Mutating a minibinder against a Collinsella LURP-one-related protein

The target was a LURP-one-related family protein from Collinsella.

Target sequence: MKLRISSKLASVHSGLEVSTVDGEVLFTAHTDPLSSPRTTRVVDASGTEVACYRTSRSDDKDRAHHIDFRSGVSMDLKRSFRVSAKTDEAVIRVQPQGWMVVTRRAWTSRFEIRTEGGRVMARAKQIPALRGDVYDVEVLDDARVVAIAVLSMIARAVIRDDSPSPV

Starting binder: SLPSAEELRVRLAEARRENRRLKREHREAIVRAKAGDKAAVEEAERLFSKRSANMDDIEHLKDLLPVAEQ

Backbone model:
């Protein structure tokens, strides 16, 4: 399955849309600008909330996210950076699942979502677009589509920091 | 209370300037870390955390600006 993540045209600054390649909207996300901590709600096509995530400072000096899914599953995310002679990478560790979202400067606006054992659940890449950043996400674990969509929205923010886009 | 739109525009311009500075410094620390400078490894990790926080502040200010303009 392939997903597309883009900015909502009707919500100029705070909305994201996840669709199929055929343009069927699967999820939309909205960040409440006055929330503290910053809170984003993810709804499906029927308007049912499927996830809610919050962004806060971590005691570990990294930005942290907490995700609650409608299923009752929760995830805690911490961003980190690793560098060695051969590689430099941004990593989001997902707990308690043991998953990782990994991007590297050499990958030129790509990321992967991996299980604890190293199996790739999704691969994503930025696609050139006239109206902001668009990402194609190849879902390799179809049982986890909602989780992959939410993690990809968060990972998009990390990759945008290295983009030449002014936003 | 919510700052004025003018104050938010000033803060946003400052945060974007800081973003450019942090990105440059982070890239420079990565180069030194890859060359074997162990202190630069820790500096690159610290600069990444500062970049991440700065980007969140930018996104927050961008979300607040339309609210203040109404």
């Amino acid at each position: 399955m392939k997903l597309r993540i883009s900015s909502k045209l009707a919500s100029v600054h705070s909305g994201l849309e996840v669709s199929t390649v055929d343009g069927e909207v699967l999820f939309t996300a909205h960040t409440d600008p006055l929330s503290s901590p910053r809170t984003t709600r993810v709804v499906d096509a029927s308007g049912t909330e499927v996830a809610c995530y919050r962004t806060s400072r971590s005691d570990d000096k990294d930005r942290a996210h907490h995700i609650d899914f409608r299923s009752g599953v929760s995830m805690d995310l911490k961003r980190s950076f690793r560098v060695s002679a051969k590689t430099d990478e941004a990593v989001i560790r997902v707990q308690p699942q043991g998953w990782m979202v990994v991007t590297r400067r050499a990958w030129t606006s790509r990321f992967e979502i991996r299980t604890e054992g190293g199996r790739v659940m999704a691969r994503a890449k930025q696609i050139p677009a006239l109206r902001g950043d668009v990402y194609d996400v190849e879902v390799l674990d179809d049982a986890r589509v909602v989780a992959i969509a939410v993690l990809s929205m968060i990972a998009r923010a990390v990759i945008r920091d290295d983009s030449p886009s002014p936003v | 209370s919510l700052p004025s739109a003018e104050e938010l525009r000033v803060r946003l311009a400052e945060a974007r300037r800081e973003n450019r500075r942090l990105k440059r410094e982070h890239r420079e620390a990565i180069v030194r870390a890859k060359a074997g400078d162990k202190a630069a490894v820790e500096e690159a990790e610290r600069l990444f955390s500062k970049r991440s926080a700065n980007m969140d502040d930018i996104e927050h200010l961008k979300d607040l600006l339309p609210v203040a303009e109404q």

All structures and outcomes described here were predicted by a model, and none was measured in an experiment.

The binder sequence containing D56E+L64F was predicted to bind more loosely than the starting design, which remained the parent. On the second helix, the longer E56 traded a salt bridge with target R63 for one with target R79 and a hydrogen bond to target H65. F64 rested on target P33, as leucine had. Elsewhere, binder K23 lost its hydrogen bond to the backbone of target D161. The new contacts apparently did not repay those given up.

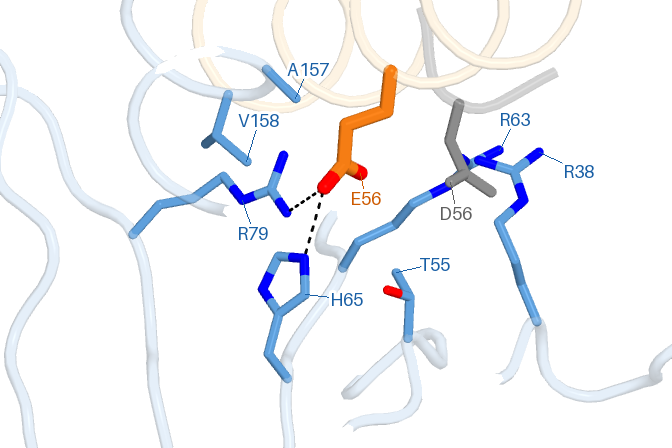
D56E near target R63, H65 and R79, with the old side chain in gray, the new one in orange and target residues in blue. Here and below, any dashes link polar atoms that lie close in one sampled model; the text counts only contacts that most of the models share.

My reading of the prediction was that K23I+H26R greatly weakened binding. In the parent's first helix, K23 hydrogen-bonded to the backbone of target D161 and H26 lay against target F81. Isoleucine cannot make that bond, and arginine may fit the aromatic ring less well, but the mutant could not be placed reliably enough to check either idea.

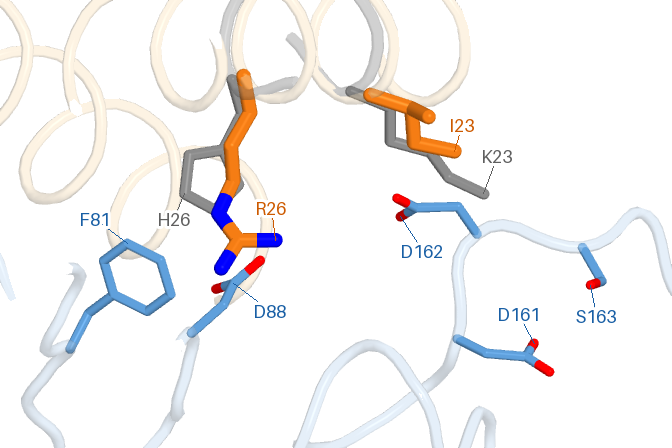
K23I+H26R with target F81, D88 and D161.

A33L+E59D left the binder's modelled hold on the target looser than the parent's. L33, on the first helix, reached target S84 as well as V83, while binder D59 kept the salt bridge to target R160. The binder shifted, however, and its I30 and K34 lost packing around target V83 and D88. I suspected that leucine was too bulky for the space alanine had filled.

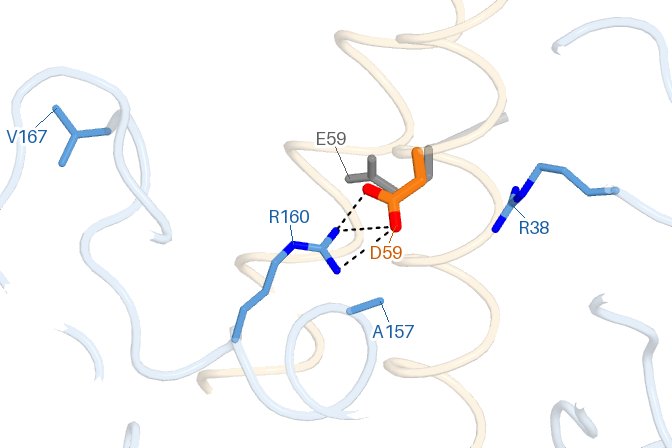
E59D with target R38, A157 and R160.

Carrying R11M+E59D, the binder was predicted to be stronger than the parent, and both mutations were kept. Position 11, on the first helix, had no lasting contact with the target as either residue. Position 59, on the second, still paired with target R160 through a shorter side chain. The contacts did not explain the gain, though it made A33L the likelier culprit in the previous mutant.

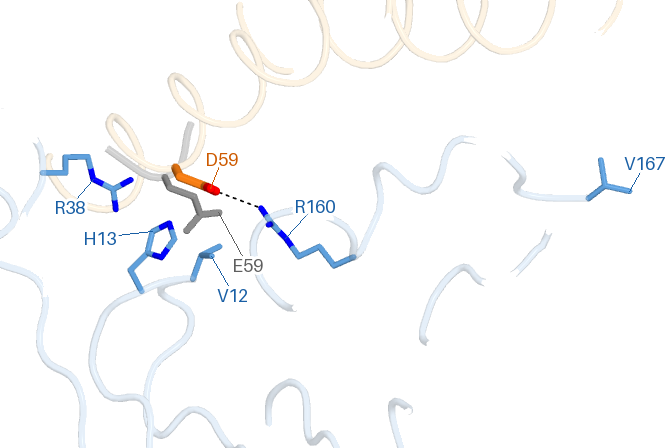
E59D with target H13, R38 and R160.

The computed affinity of the K34F+D56F mutant sank far below the parent's. Binder K34 had packed against target V83 and formed a salt bridge with target D88, while binder D56 paired with target R79 in this parent. The mutant had no dependable pose. Removing a charged anchor from each helix was a plausible cause, though I could not separate the two.

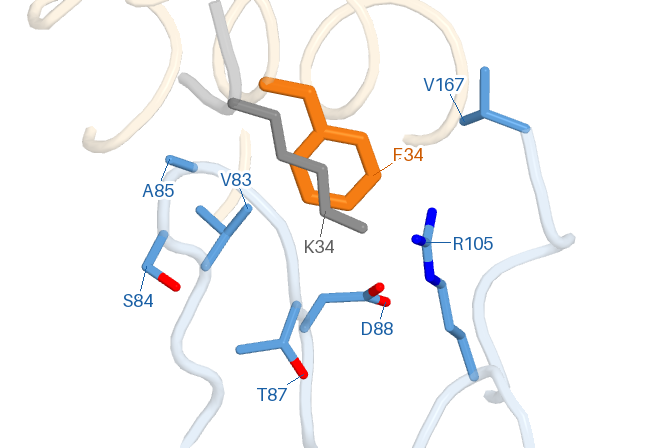
K34F with target V83, A85 and D88.

The sequence containing A53S+D63W bound much more loosely in the model and found no convincing placement. Binder A53 had only grazed the target, whereas binder D63, late in the second helix, sat against target P33 and paired with target R38. Replacing that small acid with a large neutral ring seemed the more disruptive change.

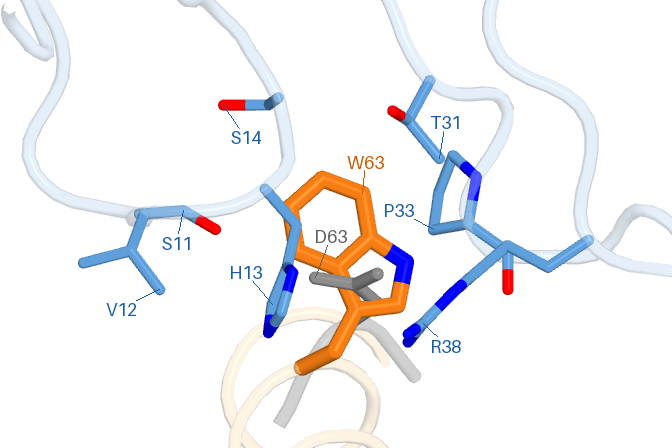
D63W with target S14, P33 and R38.

My guess from the model was that F48D+D59E weakened binding. F48, in the middle of the second helix, had covered target strand residues R79, S80, F81 and A90. Aspartate kept only a contact with target F81 and a salt bridge to target R79, which binder D56 lost. The restored E59 still paired with target R160. A new ion pair was probably a poor substitute for broad aromatic packing.

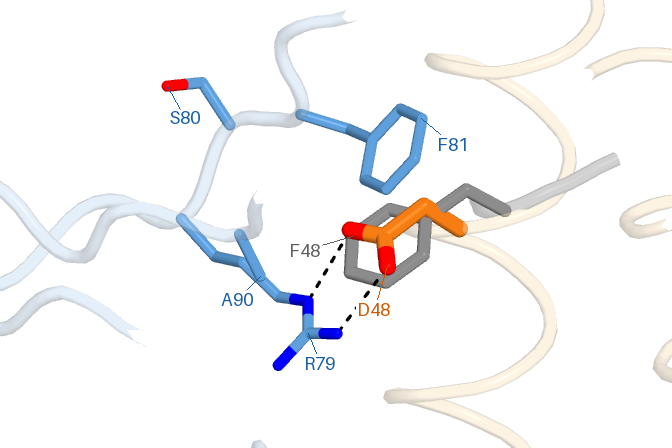
F48D with target R79, S80, F81 and A90.

A53G+D59K loosened the predicted hold relative to the parent. G53 gained a backbone hydrogen bond to target R63 where alanine had made little contact, but glycine tends to destabilize a helix. K59 gave up the salt bridge with target R160 and brought a positive charge near target R38. Either effect could have contributed.

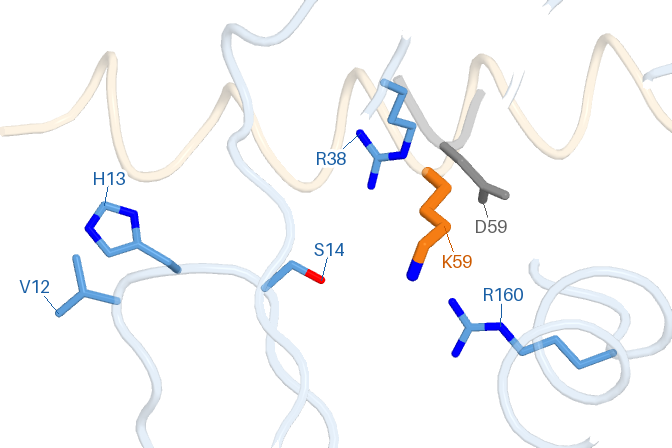
D59K with target R38 and R160.

With R51A+S52T, the binder was expected to be stronger than the parent, and it became the new parent. Both old residues, neighbours on the second helix, had only brushed the target. Now A51 packed against target W107, and T52 hydrogen-bonded to target R79 while touching target W107 and V158. Binder K23 and H26 also engaged that tryptophan, although binder F48 lost contact with target R79. Trimming the arginine may have made room for the indole, with threonine's extra methyl group adding packing alongside.

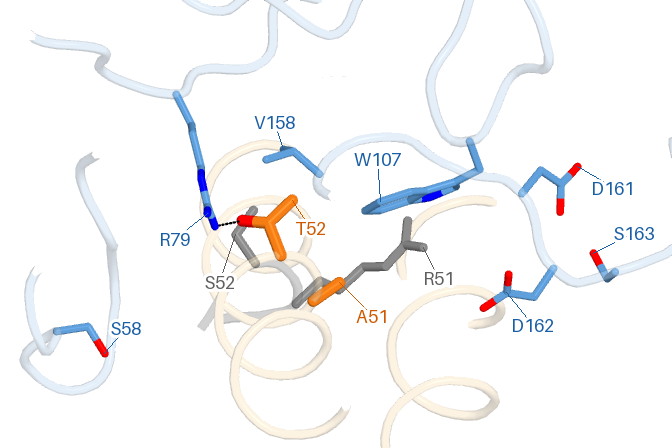
R51A+S52T with target R79, W107 and V158.

The predicted affinity of D57E+D63S fell well below the parent's, and its pose was uncertain. Binder D57 had formed a salt bridge with target R63, and binder D63 had contacted target S11, P33 and R38. Glutamate preserved the charge at a longer reach, while serine removed it, so I leaned toward the missing partner for target R38 as the explanation.

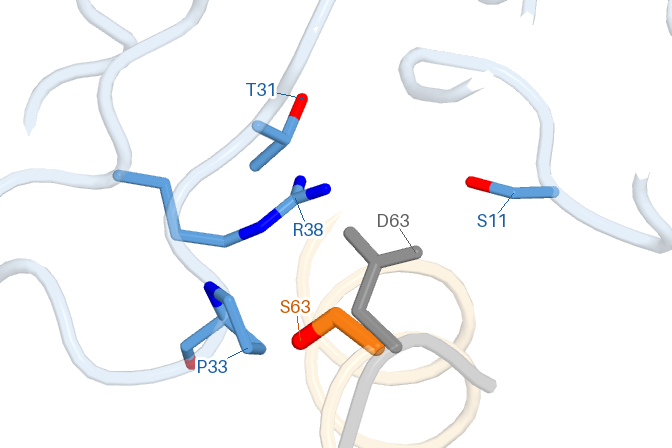
D63S overlaid on the parent's pose, with target S11, P33 and R38.

The sequence containing K34E+F48I was computed to bind far more loosely, with no trustworthy structure for the complex. Binder K34 had lain along target V83, A85 and T87 and paired with target D88, which glutamate would be expected to repel. Isoleucine also removed the ring that had spanned target S80, F81, A90 and W107.

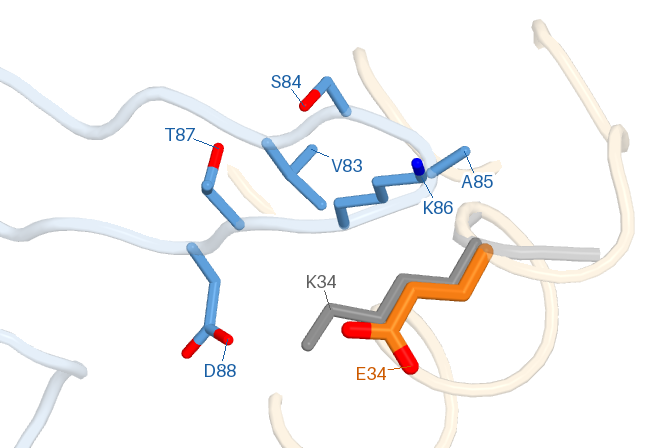
K34E overlaid on the parent's pose, with target V83, T87 and D88.

I took the prediction to mean that F48Y+A53N strengthened binding, and the pair was carried forward. Y48 retained the phenylalanine's contacts and added target A106. Where alanine had hardly reached the target, N53 hydrogen-bonded to the backbone of target K61 and R63, and binder S49 gained hydrogen bonds to target D62. An amide can both donate and accept hydrogen bonds, which probably suited the exposed backbone of this loop.

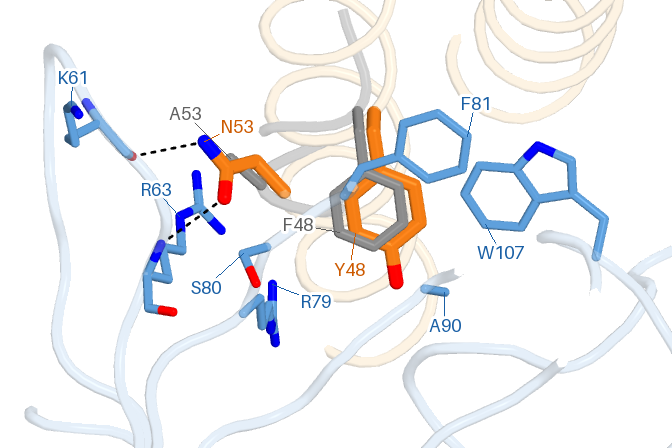
F48Y+A53N with target K61, R63, F81 and W107.

Y48F+K50E left the modelled hold about as it was, so the parent stayed. F48 lost the contact with target A106, binder position 50 made no steady contact with either charge, and some polar contacts rearranged elsewhere. Unless the two mutations offset each other, the tyrosine hydroxyl mattered little, hinting that A53N had supplied more of the preceding gain.

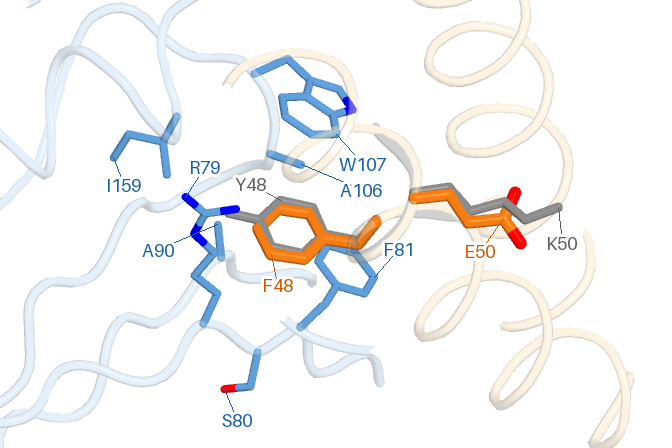
Y48F+K50E with target F81, A106 and W107.

Carrying D56G+L64M, the binder was predicted to be much weaker than the parent. D56 had packed against target R63 and paired with target R79, but glycine kept only a glancing contact with the former. M64 scarcely reached target P33, where leucine had packed, and binder S49 lost its bond to the backbone of target D62. Lost contacts and a more flexible second helix could both have been responsible.

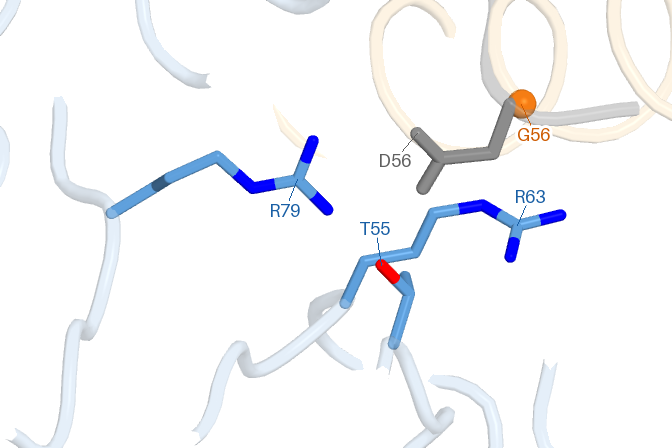
D56G with target T55, R63 and R79.

For N53D+D63I, computed affinity dropped far below the parent's. D53 formed a salt bridge with target R79 in place of asparagine's hydrogen bonds to target K61 and R63, consistent with a carboxylate being unable to donate them. Binder I63 packed against target T31 and P33 but lost the hydrogen bond to target S14 and the salt bridge to target R38, which binder D56 picked up.

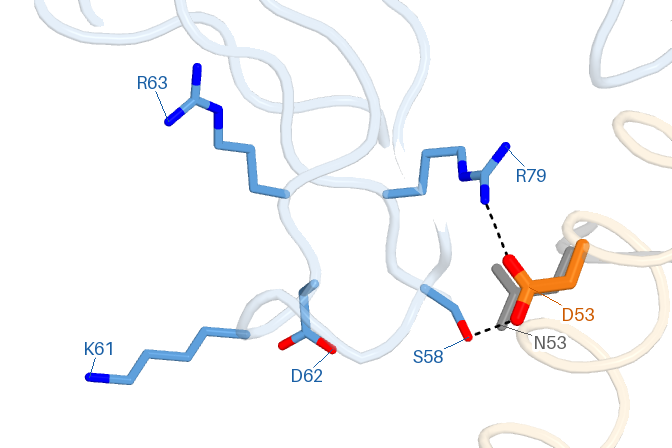
N53D with target K61, R63 and R79.

The sequence containing S49K+D63I bound more loosely than the parent in the prediction. K49 replaced serine's hydrogen bonds to target D62 with a salt bridge, and binder I63 again offered only packing. Binder N53 lost its bonds to target R63, while binder D56 switched from target R79 to R38. With D63I common to both mutants, the smaller loss here suggested that N53D was more costly than S49K.

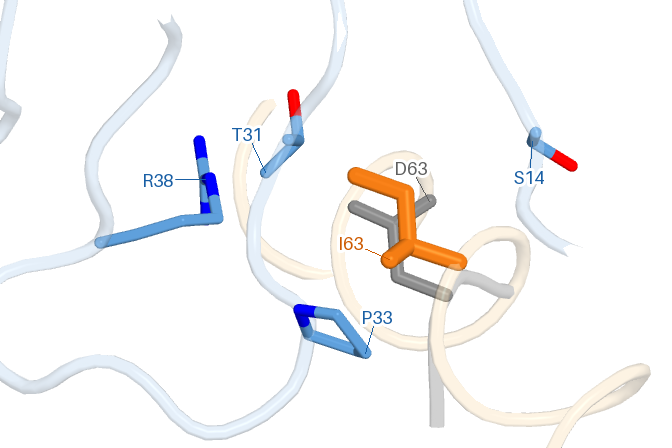
D63I with target S14, T31, P33 and R38.

My reading of the model was that I30M+N53R sharply weakened binding. M30, on the first helix, kept its contacts with target F81 and D88 and added V83. R53 paired with the target's D59 and abandoned the backbone of target K61 and R63. Binder K34 and A44 also lost packing along the target stretch from F81 to A85. As with N53D, a salt bridge seemed not to replace the amide's bonds, though methionine may have disturbed its neighbours too.

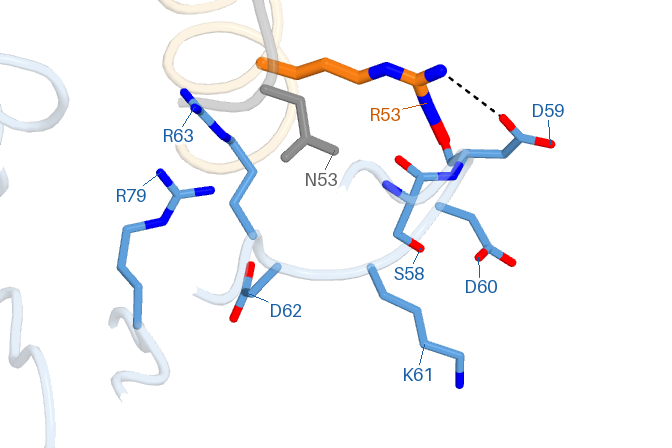
N53R with target D59, K61 and R63.

A44V+Y48I left the predicted hold far looser than the parent's. A44 had sat against target F81, whereas valine only skimmed target V83. I48 kept target F81 and A106 but lost S80, A90 and W107. On the first helix, binder H26 and I30 came off target F81, and binder A33 came off target V83. The two branched side chains probably fitted this strand poorly enough to disturb the packing of both helices.

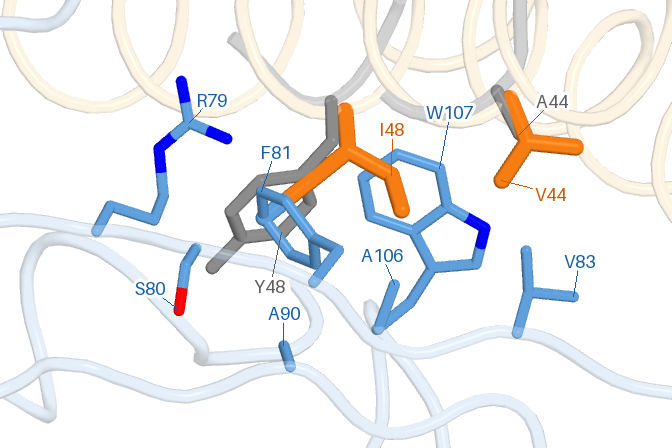
A44V+Y48I with target F81, V83, A90 and W107.

The best design overall was the one reached with F48Y+A53N, carrying R11M+F48Y+R51A+S52T+A53N+E59D in all. It was predicted to bind far better than the starting design, and its interface was modelled with confidence.

Final binder: SLPSAEELRVMLAEARRENRRLKREHREAIVRAKAGDKAAVEEAERLYSKATNNMDDIDHLKDLLPVAEQ

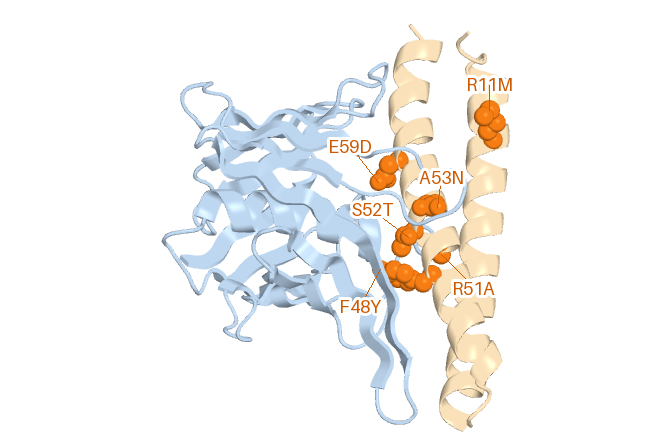
The final complex, with the target in pale blue, the binder in pale orange and side chains that differ from the start as orange spheres.

The predictions favored a closely fitted core around target F81, V83 and W107. On the binder, this meant an aromatic ring at 48, either phenylalanine or tyrosine, supported by H26, I30 and V41, with small residues at 33 and 44. Binder A51 and T52 together brought target W107 into the interface. Beside this core, neutral hydrogen-bonding side chains, N53 and S49, suited the target loop from K61 to R63.

They also favored matching charges: binder K34 opposite target D88, and acids at binder positions 56, 57, 59 and 63 opposite target R79, R63, R160 and R38, respectively. The changes to avoid were removing or reversing those charges, enlarging the alanines at 33 and 44, losing the ring at 48, placing a charge at 53, putting glycine in the second helix, and replacing binder K23 and H26 together. Because the mutations came in pairs, these preferences for single positions remained inferences.